Biochemist: Which surface does this 69-residue minibinder cover? Its target comes from a putative tail fiber protein of Bifidobacterium.

The target sequence is: MGNGVLAENIGRQDILLLRGATNRIGARWQRQSKLNGPFESVDLSDWQCSYQMLSLDGQFWYERGCDAHGVDGLAAVYVPPDAFTGAAWQARRMGAWKIIASRAGVTEILGWGYWTLED

The starting binder is: RRRVRRTRERSAEVDADGNLVLISTEPVEFEDDEPVVVTVRNRILHKDPDGPGYILQELMQTIERPSPR

The two are predicted to dock like this:
């Protein structure tokens, strides 16, 4: 099951994925250090960052560690062209995604939404 | 033949914890049998529960489909 409380604190962004294509997905976090101040990147170097895809009822269907996560606040994953070619993926057409960052018992959702897989 | 189309949405919502959430997306379109390189950048502002201001979230997506023969 997903984490519904954390999902309520960030905006939904739905994505389209193409079977057989290279799909790159990234979420960048920046924060204001004071109200009306500049946005500064959140350093993700010490976080474990992963991309997850779930069925609508919460079953994990895909998980991959982000290939990049660092001082610029970007956590990004490279999803290879063959990621969705297995037999189980022929019926998986939509679900939920998230990119999460974890360290020392802390988990943050950097982005979430729903995915649709097209051919 | 199938297209996925999302219209630009601009909204501000107050969630159950009192946070202001701004949502803005850009449309994404492509044709089934055409080569597609799509780059999407969407930015969302939401209240930072652990700080004095807002968090800016940026979704970046790139899709690269090989050309049909």
């Amino acid at each position: 099951m997903g984490n519904g409380v954390l999902a309520e604190n960030i905006g939904r962004q739905d994505i389209l994925l193409l079977r057989g294509a290279t799909n790159r997905i990234g979420a960048r976090w920046q924060r204001q250090s004071k109200l009306n101040g500049p946005f500064e990147s959140v350093d993700l170097s010490d976080w474990q960052c992963s991309y997850q895809m779930l069925s609508l009822d919460g079953q994990f269907w895909y998980e991959r560690g982000c290939d990049a996560h660092g001082v610029d606040g970007l956590a990004a994953v490279y999803v290879p062209p063959d990621a969705f070619t297995g037999a189980a993926w022929q019926a998986r057409r939509m679900g939920a995604w998230k990119i999460i960052a974890s360290r020392a018992g802390v988990t943050e959702i950097l982005g979430w939404g729903y995915w649709t897989l097209e051919d | 033949r199938r297209r996925v189309r999302r219209t630009r949405e601009r909204s501000a919502e107050v969630d159950a914890d009192g946070n202001l959430v701004l949502i803005s997306t850009e449309p994404v379109e492509f044709e089934d049998d055409e080569p597609v390189v799509v780059t999407v950048r969407n930015r969302i502002l939401h209240k930072d529960p652990d700080g004095p201001g807002y968090i800016l979230q940026e979704l970046m997506q790139t899709i690269e489909r090989p050309s049909p023969r």

Structural biologist: The site spans target strands from Ile15 to Gln32, neighboring loops, and a patch including Trp97 and Leu110. The starting binder has no reliable placement there. All structures and binding effects here are computed judgments about a predicted interface, not measurements.

Biochemist: Call the best design so far the parent sequence. Does the loop substitution D48E undermine it?

Structural biologist: Binder Asp48 has no assignable contacts, and the mutant keeps pace in predicted binding. It cannot be placed reliably either, so a longer acidic side chain seems to change little. Asp48 stays.

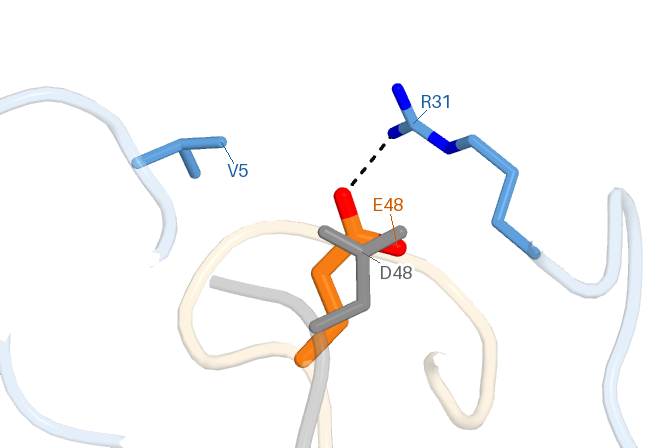
D48E is shown with target Val5 and Arg31, with the old side chain gray, the new one orange and target residues blue. In every panel, a dashed line is a polar contact in that particular model; the description keeps to bonds found in a majority of the models.

Biochemist: Rank I44Q+Q61W, in strands 3 and 4, against the parent sequence. Which is predicted to bind more strongly?

Structural biologist: The old residues have no defined partners, and the two designs look equivalent in the predictions. In the mutant, Gln44 touches target Gly11 and hydrogen-bonds to the Arg12 backbone. Trp61 lies against target Gln13, Ile15, Leu16 and Ile25 and bonds to the Leu16 backbone. These plausible contacts bring no advantage, and neither substitution is kept.

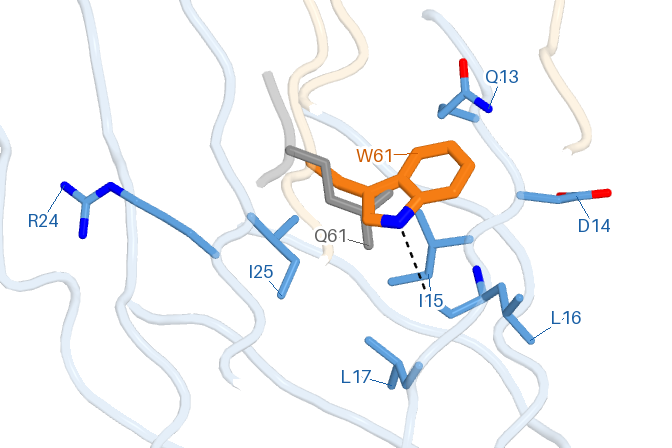
Q61W is shown with target Gln13, Ile15, Leu16 and Ile25.

Biochemist: Does N42T, in strand 3, make this a better binder in the predictions?

Structural biologist: Binder Asn42 has no dependable contacts for comparison. The mutant is predicted to bind far better and becomes the parent sequence. Thr42 rests against target Gln13, hydrogen-bonding to it through both backbone and side chain. Asparagine is a poor strand former, so replacing it may steady the strand where it meets this target loop.

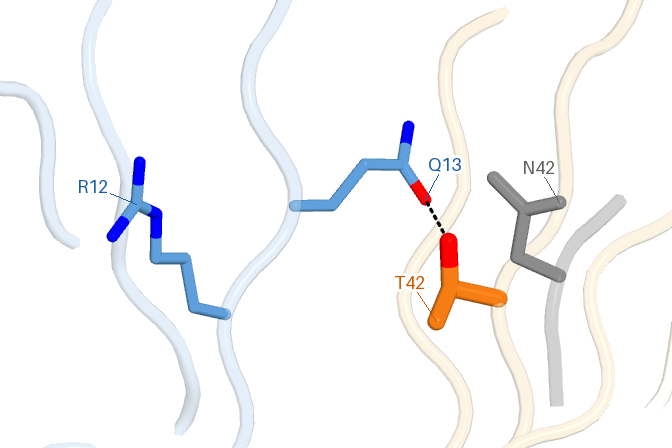
N42T is shown with target Arg12 and Gln13.

Biochemist: Does P27R+D50E+Q61D represent an improvement?

Structural biologist: Binder Pro27, in strand 2, and Asp50, in a loop, make no consistent contact. Gln61 touches target Ile15 and hydrogen-bonds to Asn23 and the Leu16 backbone. The prediction is an improvement, and all three substitutions carry forward.

Arg27 still has no steady partner, Glu50 reaches target Val5, and Asp61 keeps the old contacts except target Asn23. Binder Asp17, Pro49 and Ile63 gain contacts with target Asn9, Glu8 and Leu16, respectively. A closer overall fit may be responsible, but no single substitution can take the credit.

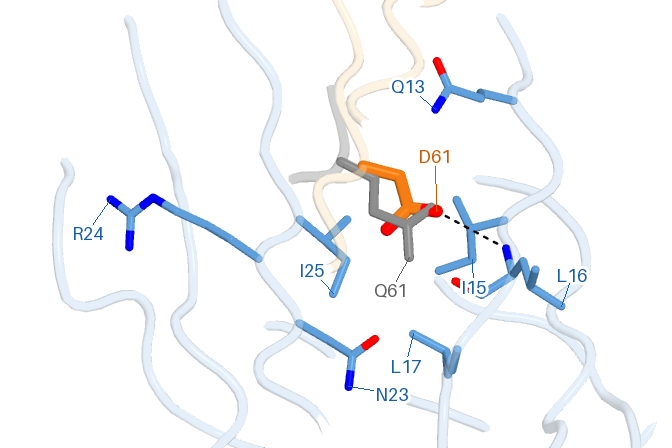
Q61D is shown with target Ile15, Leu16 and Asn23.

Biochemist: Does Y54W undermine what the parent sequence does well?

Structural biologist: Binder Tyr54, in strand 4, pairs its backbone with target Gln32 and leans on Leu35 and Phe39. Yes, predicted binding suffers, so tyrosine stays. Trp54 keeps the backbone bonds and target Phe39, but lies against Gln32 instead of Leu35, while binder Pro49 loses target Glu8. The larger ring probably fits this hydrophobic patch less well.

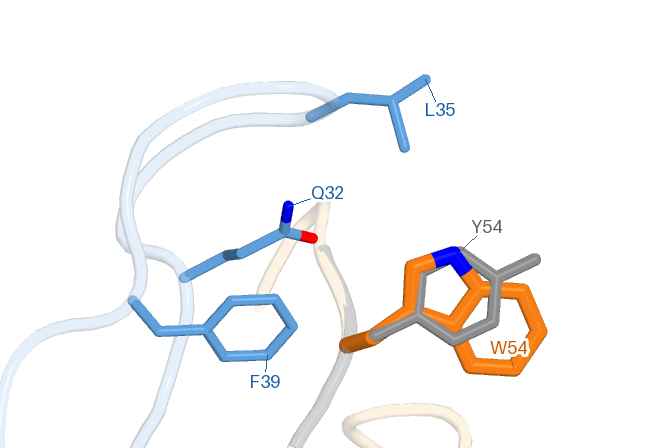
Y54W is shown with target Gln32, Leu35 and Phe39.

Biochemist: Which is expected to bind more strongly, Q57E+T62E or the parent sequence?

Structural biologist: Both positions are in strand 4. Gln57 hydrogen-bonds to the backbones of target Gly11 and Leu110 and nestles against Gly11 and Trp29. Thr62 pairs with the backbone of target Arg24. The parent sequence is predicted to be far stronger and stays, while the mutant loses any reliable placement. Glutamate lacks glutamine's hydrogen-bond donor, a possible cause, though the two substitutions are not separated here.

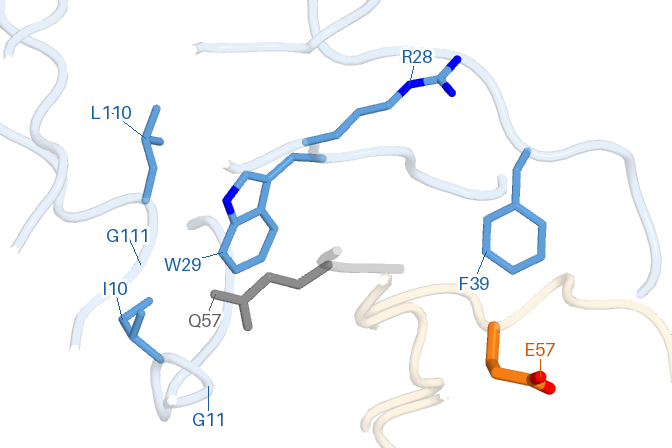
Q57E is overlaid on the parent sequence's pose, with target Gly11, Trp29 and Leu110.

Biochemist: Is P52G+E64Q predicted to make a better binder?

Structural biologist: Binder Pro52, in a loop, touches target Lys34, and Glu64, in strand 4, pairs with the backbone of target Thr22. Predicted binding is essentially no different, so the parent sequence stands. Gly52 only grazes target Leu35, and Gln64 brushes target Leu18, Ala21 and Thr22. The original contacts at these edges may contribute little.

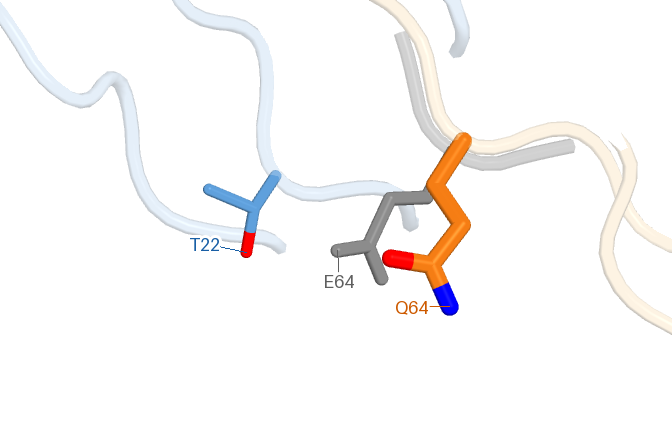
E64Q is shown with target Thr22.

Biochemist: Is I55T+I63V an improvement?

Structural biologist: In strand 4, Ile55 sits against target Trp29 and Arg31, and Ile63 against target Leu16 and Leu18. The prediction is a large regression, and the pair is dropped. The mutant has no trustworthy pose. Both side chains shrink and one turns polar, so lost hydrophobic packing at either or both is a likely cause.

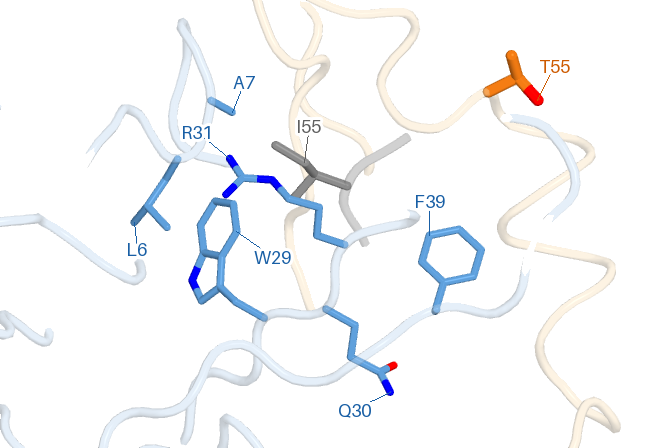
I55T is overlaid on the parent sequence's pose, with target Trp29 and Arg31.

Biochemist: Does Q57A+E58K undermine the interface?

Structural biologist: Binder Gln57 bridges target Gly11 and Leu110, and its neighbor Glu58 pairs with the backbone of target Arg28. Yes, predicted binding falls sharply, and neither substitution is kept. No dependable pose remains. Alanine cannot form the bridge, which again suggests Gln57 matters, although the charge reversal at 58 could contribute.

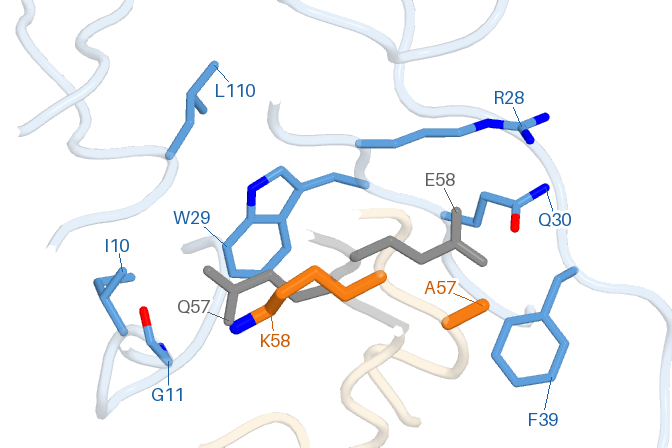
Q57A+E58K is overlaid on the parent sequence's pose, with target Gly11, Arg28, Trp29 and Leu110.

Biochemist: How does Q57S+L59I+D61N rank against the parent sequence?

Structural biologist: Along strand 4 from the Gln57 bridge, Leu59 contacts target Arg12, Gln13, Ala27 and Gly111, and Asp61 meets target Ile15 and Leu16. The parent sequence is expected to bind more strongly and stays.

Ser57 merely skims target Arg28 and Trp29, and Ile59 touches target Gln13, Ala27 and Trp97. Asn61 adds a bond to the backbone of target Arg24, and binder Glu64 gains a salt bridge to that arginine. However, binder Asp17 and Val40 let go of target Asn9 and Gln13. The looser hold on that loop probably outweighs the gains.

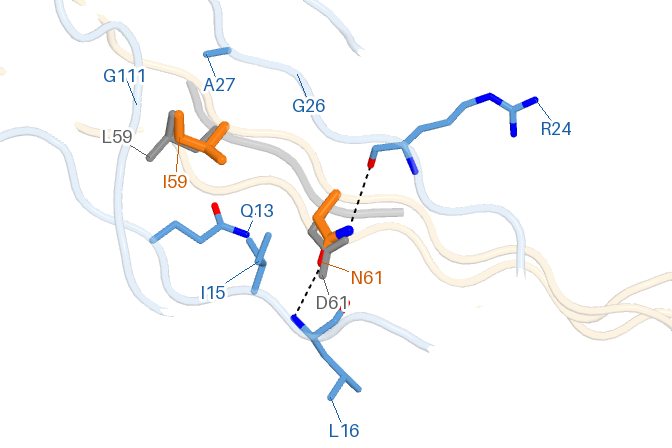
L59I+D61N is shown with target Gln13, Ile15, Leu16, Arg24 and Ala27.

Biochemist: Is P49V+L56F+E64R expected to make it a better binder?

Structural biologist: Binder Pro49, in a loop, touches target Ala7 and Glu8. In strand 4, Leu56 pairs with target Gln30 and rests on Phe39, while Glu64 pairs with target Thr22. The mutant is predicted to be far worse and is set aside. It has no credible placement, so the cause is uncertain, but a looser loop or crowding at target Phe39 could contribute.

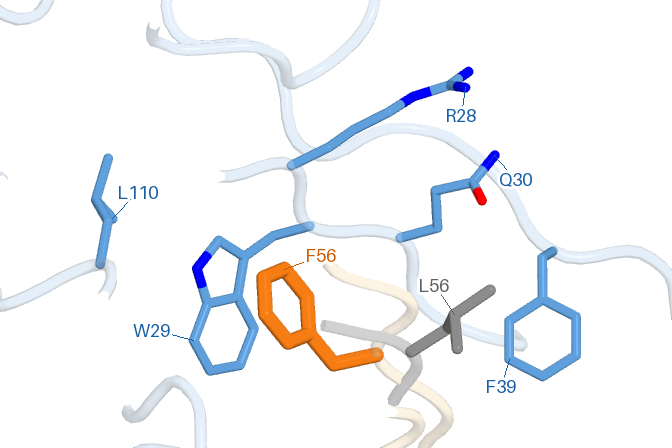
L56F is overlaid on the parent sequence's pose, with target Gln30 and Phe39.

Biochemist: Does T42Q improve predicted binding?

Structural biologist: Binder Thr42 holds target Gln13. Predicted binding is neither better nor worse, so threonine stays. Gln42 still touches and hydrogen-bonds to target Gln13 and also bonds to the Arg12 backbone, while binder Leu59 loses target Gly111. Threonine and glutamine both suit strands better than asparagine, which may be why either serves.

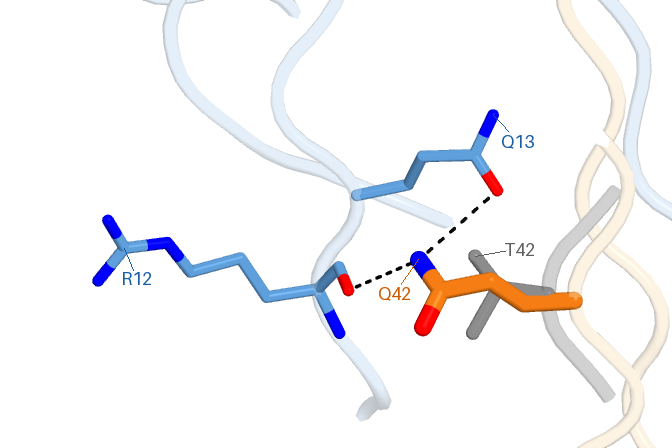
T42Q is shown with target Arg12 and Gln13.

Biochemist: Does R41A undermine the parent sequence?

Structural biologist: Binder Arg41, in strand 3, makes only glancing contact with target Gln13. Yes, predicted binding weakens, and arginine is retained. Ala41 makes the same faint contact, so the interface contacts do not explain the loss.

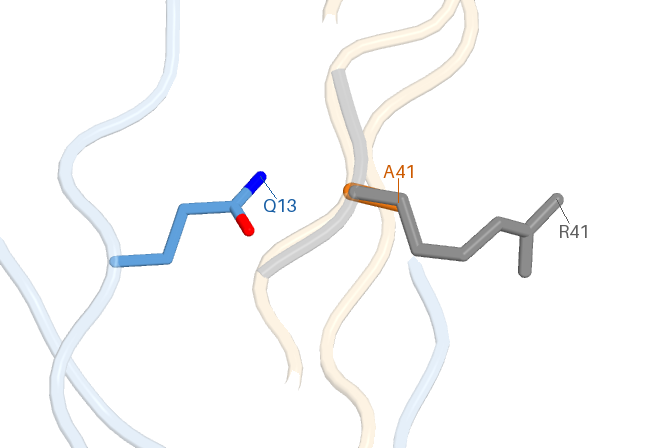
R41A is shown with target Gln13.

Biochemist: Rank P52E+L59S against the parent sequence. Which is predicted to be stronger?

Structural biologist: Binder Pro52 touches target Lys34, and Leu59 sits among target Arg12, Gln13, Ala27 and Gly111. The parent sequence is modelled as stronger and stays. Glu52 hardly reaches target Leu35, and Ser59 keeps only target Gln13. Binder Asp17 and His46 lose target Asn9 and Ala7, although Glu58 gains a salt bridge to target Arg28. Serine probably leaves leucine's space underfilled, but its effect is not isolated.

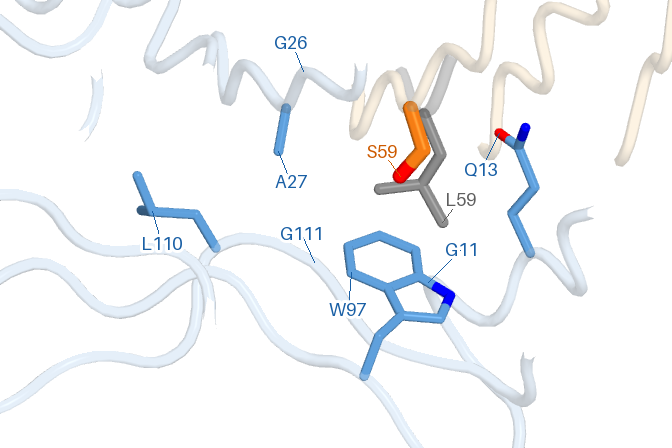
L59S is shown with target Gln13, Ala27, Trp97 and Gly111.

Biochemist: Does F30D+T62E make a better binder in the predictions?

Structural biologist: Binder Phe30, in a loop, has no lasting target contact, and Thr62 pairs with the backbone of target Arg24. Yes, the mutant is predicted to bind better and becomes the parent sequence. Asp30 also lacks a steady partner, and Glu62 keeps the pairing. Binder Leu59 gains target Trp97, while Met60 loses its packing against target Gly26.

These contacts offer no clear explanation. Added negative charge might suit this arginine-bearing surface, but Glu62 shows no salt bridge. Its acceptance here does point to Q57E as the likelier problem in Q57E+T62E.

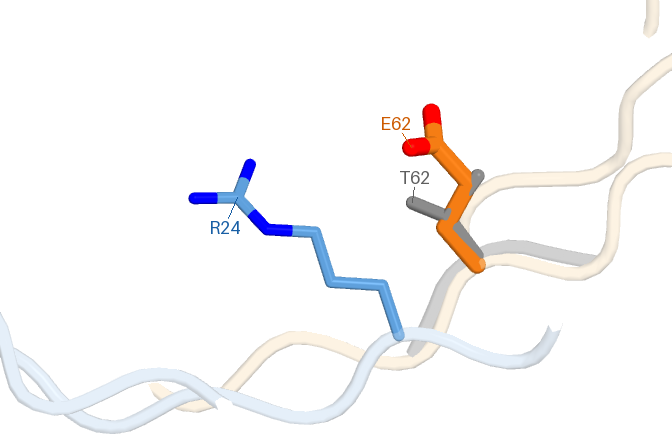
T62E is shown with target Arg24.

Biochemist: Does P52E+Y54E+M60E represent an improvement?

Structural biologist: Binder Pro52 now just brushes target Ser33, Lys34 and Leu35. Tyr54 engages target Gln32, Leu35 and Phe39, and Met60, also in strand 4, lies against target Arg24 and pairs with Gly26. The prediction is a severe regression, so none is kept. The mutant cannot be placed with confidence, plausibly because charged groups replace two side chains that supply nonpolar packing.

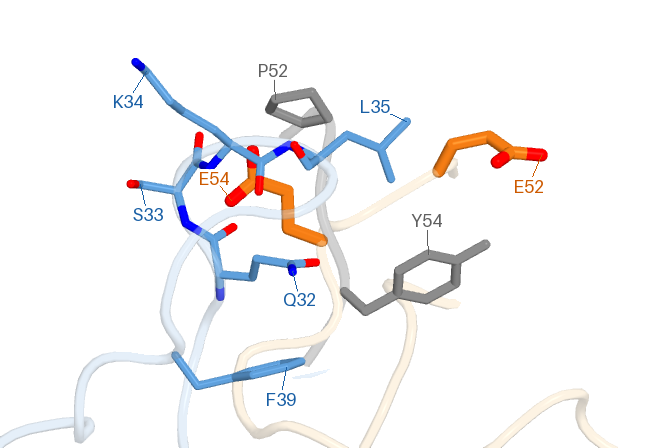
P52E+Y54E is overlaid on the parent sequence's pose, with target Gln32, Lys34, Leu35 and Phe39.

Biochemist: Which design ranks best overall?

Structural biologist: The one carrying P27R+F30D+N42T+D50E+Q61D+T62E. It has a confidently modelled interface and is predicted to bind far better than the start.

Its sequence is: RRRVRRTRERSAEVDADGNLVLISTERVEDEDDEPVVVTVRTRILHKDPEGPGYILQELMDEIERPSPR

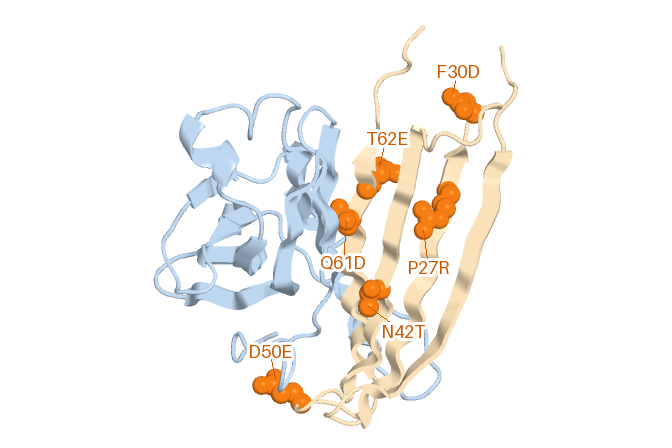
The whole final complex is shown with the target pale blue, the binder pale orange and side chains that differ from the start as orange spheres.

Biochemist: So what does this target want from a binder?

Structural biologist: The predictions favor extending the target's sheet, with the backbones of binder positions 54, 56, 58, 60, 62 and 64 pairing along target Gln32 to Thr22. Tyrosine at 54 suits target Leu35 and Phe39 better than tryptophan does. On strand 3, they favor threonine or glutamine over asparagine at 42, beside target Gln13, and arginine over alanine at 41, for unclear reasons.

The evidence from combined substitutions is less direct. It favors glutamine at 57 to bridge target Gly11 and Leu110, hydrophobic packing from binder Ile55, Leu56, Leu59, Met60 and Ile63, and acidic residues at 30, 50, 61 and 62. The changes to avoid appear to be removing the amide at 57, shrinking the hydrophobic side chains or making them polar, and putting charge at 54 or 60.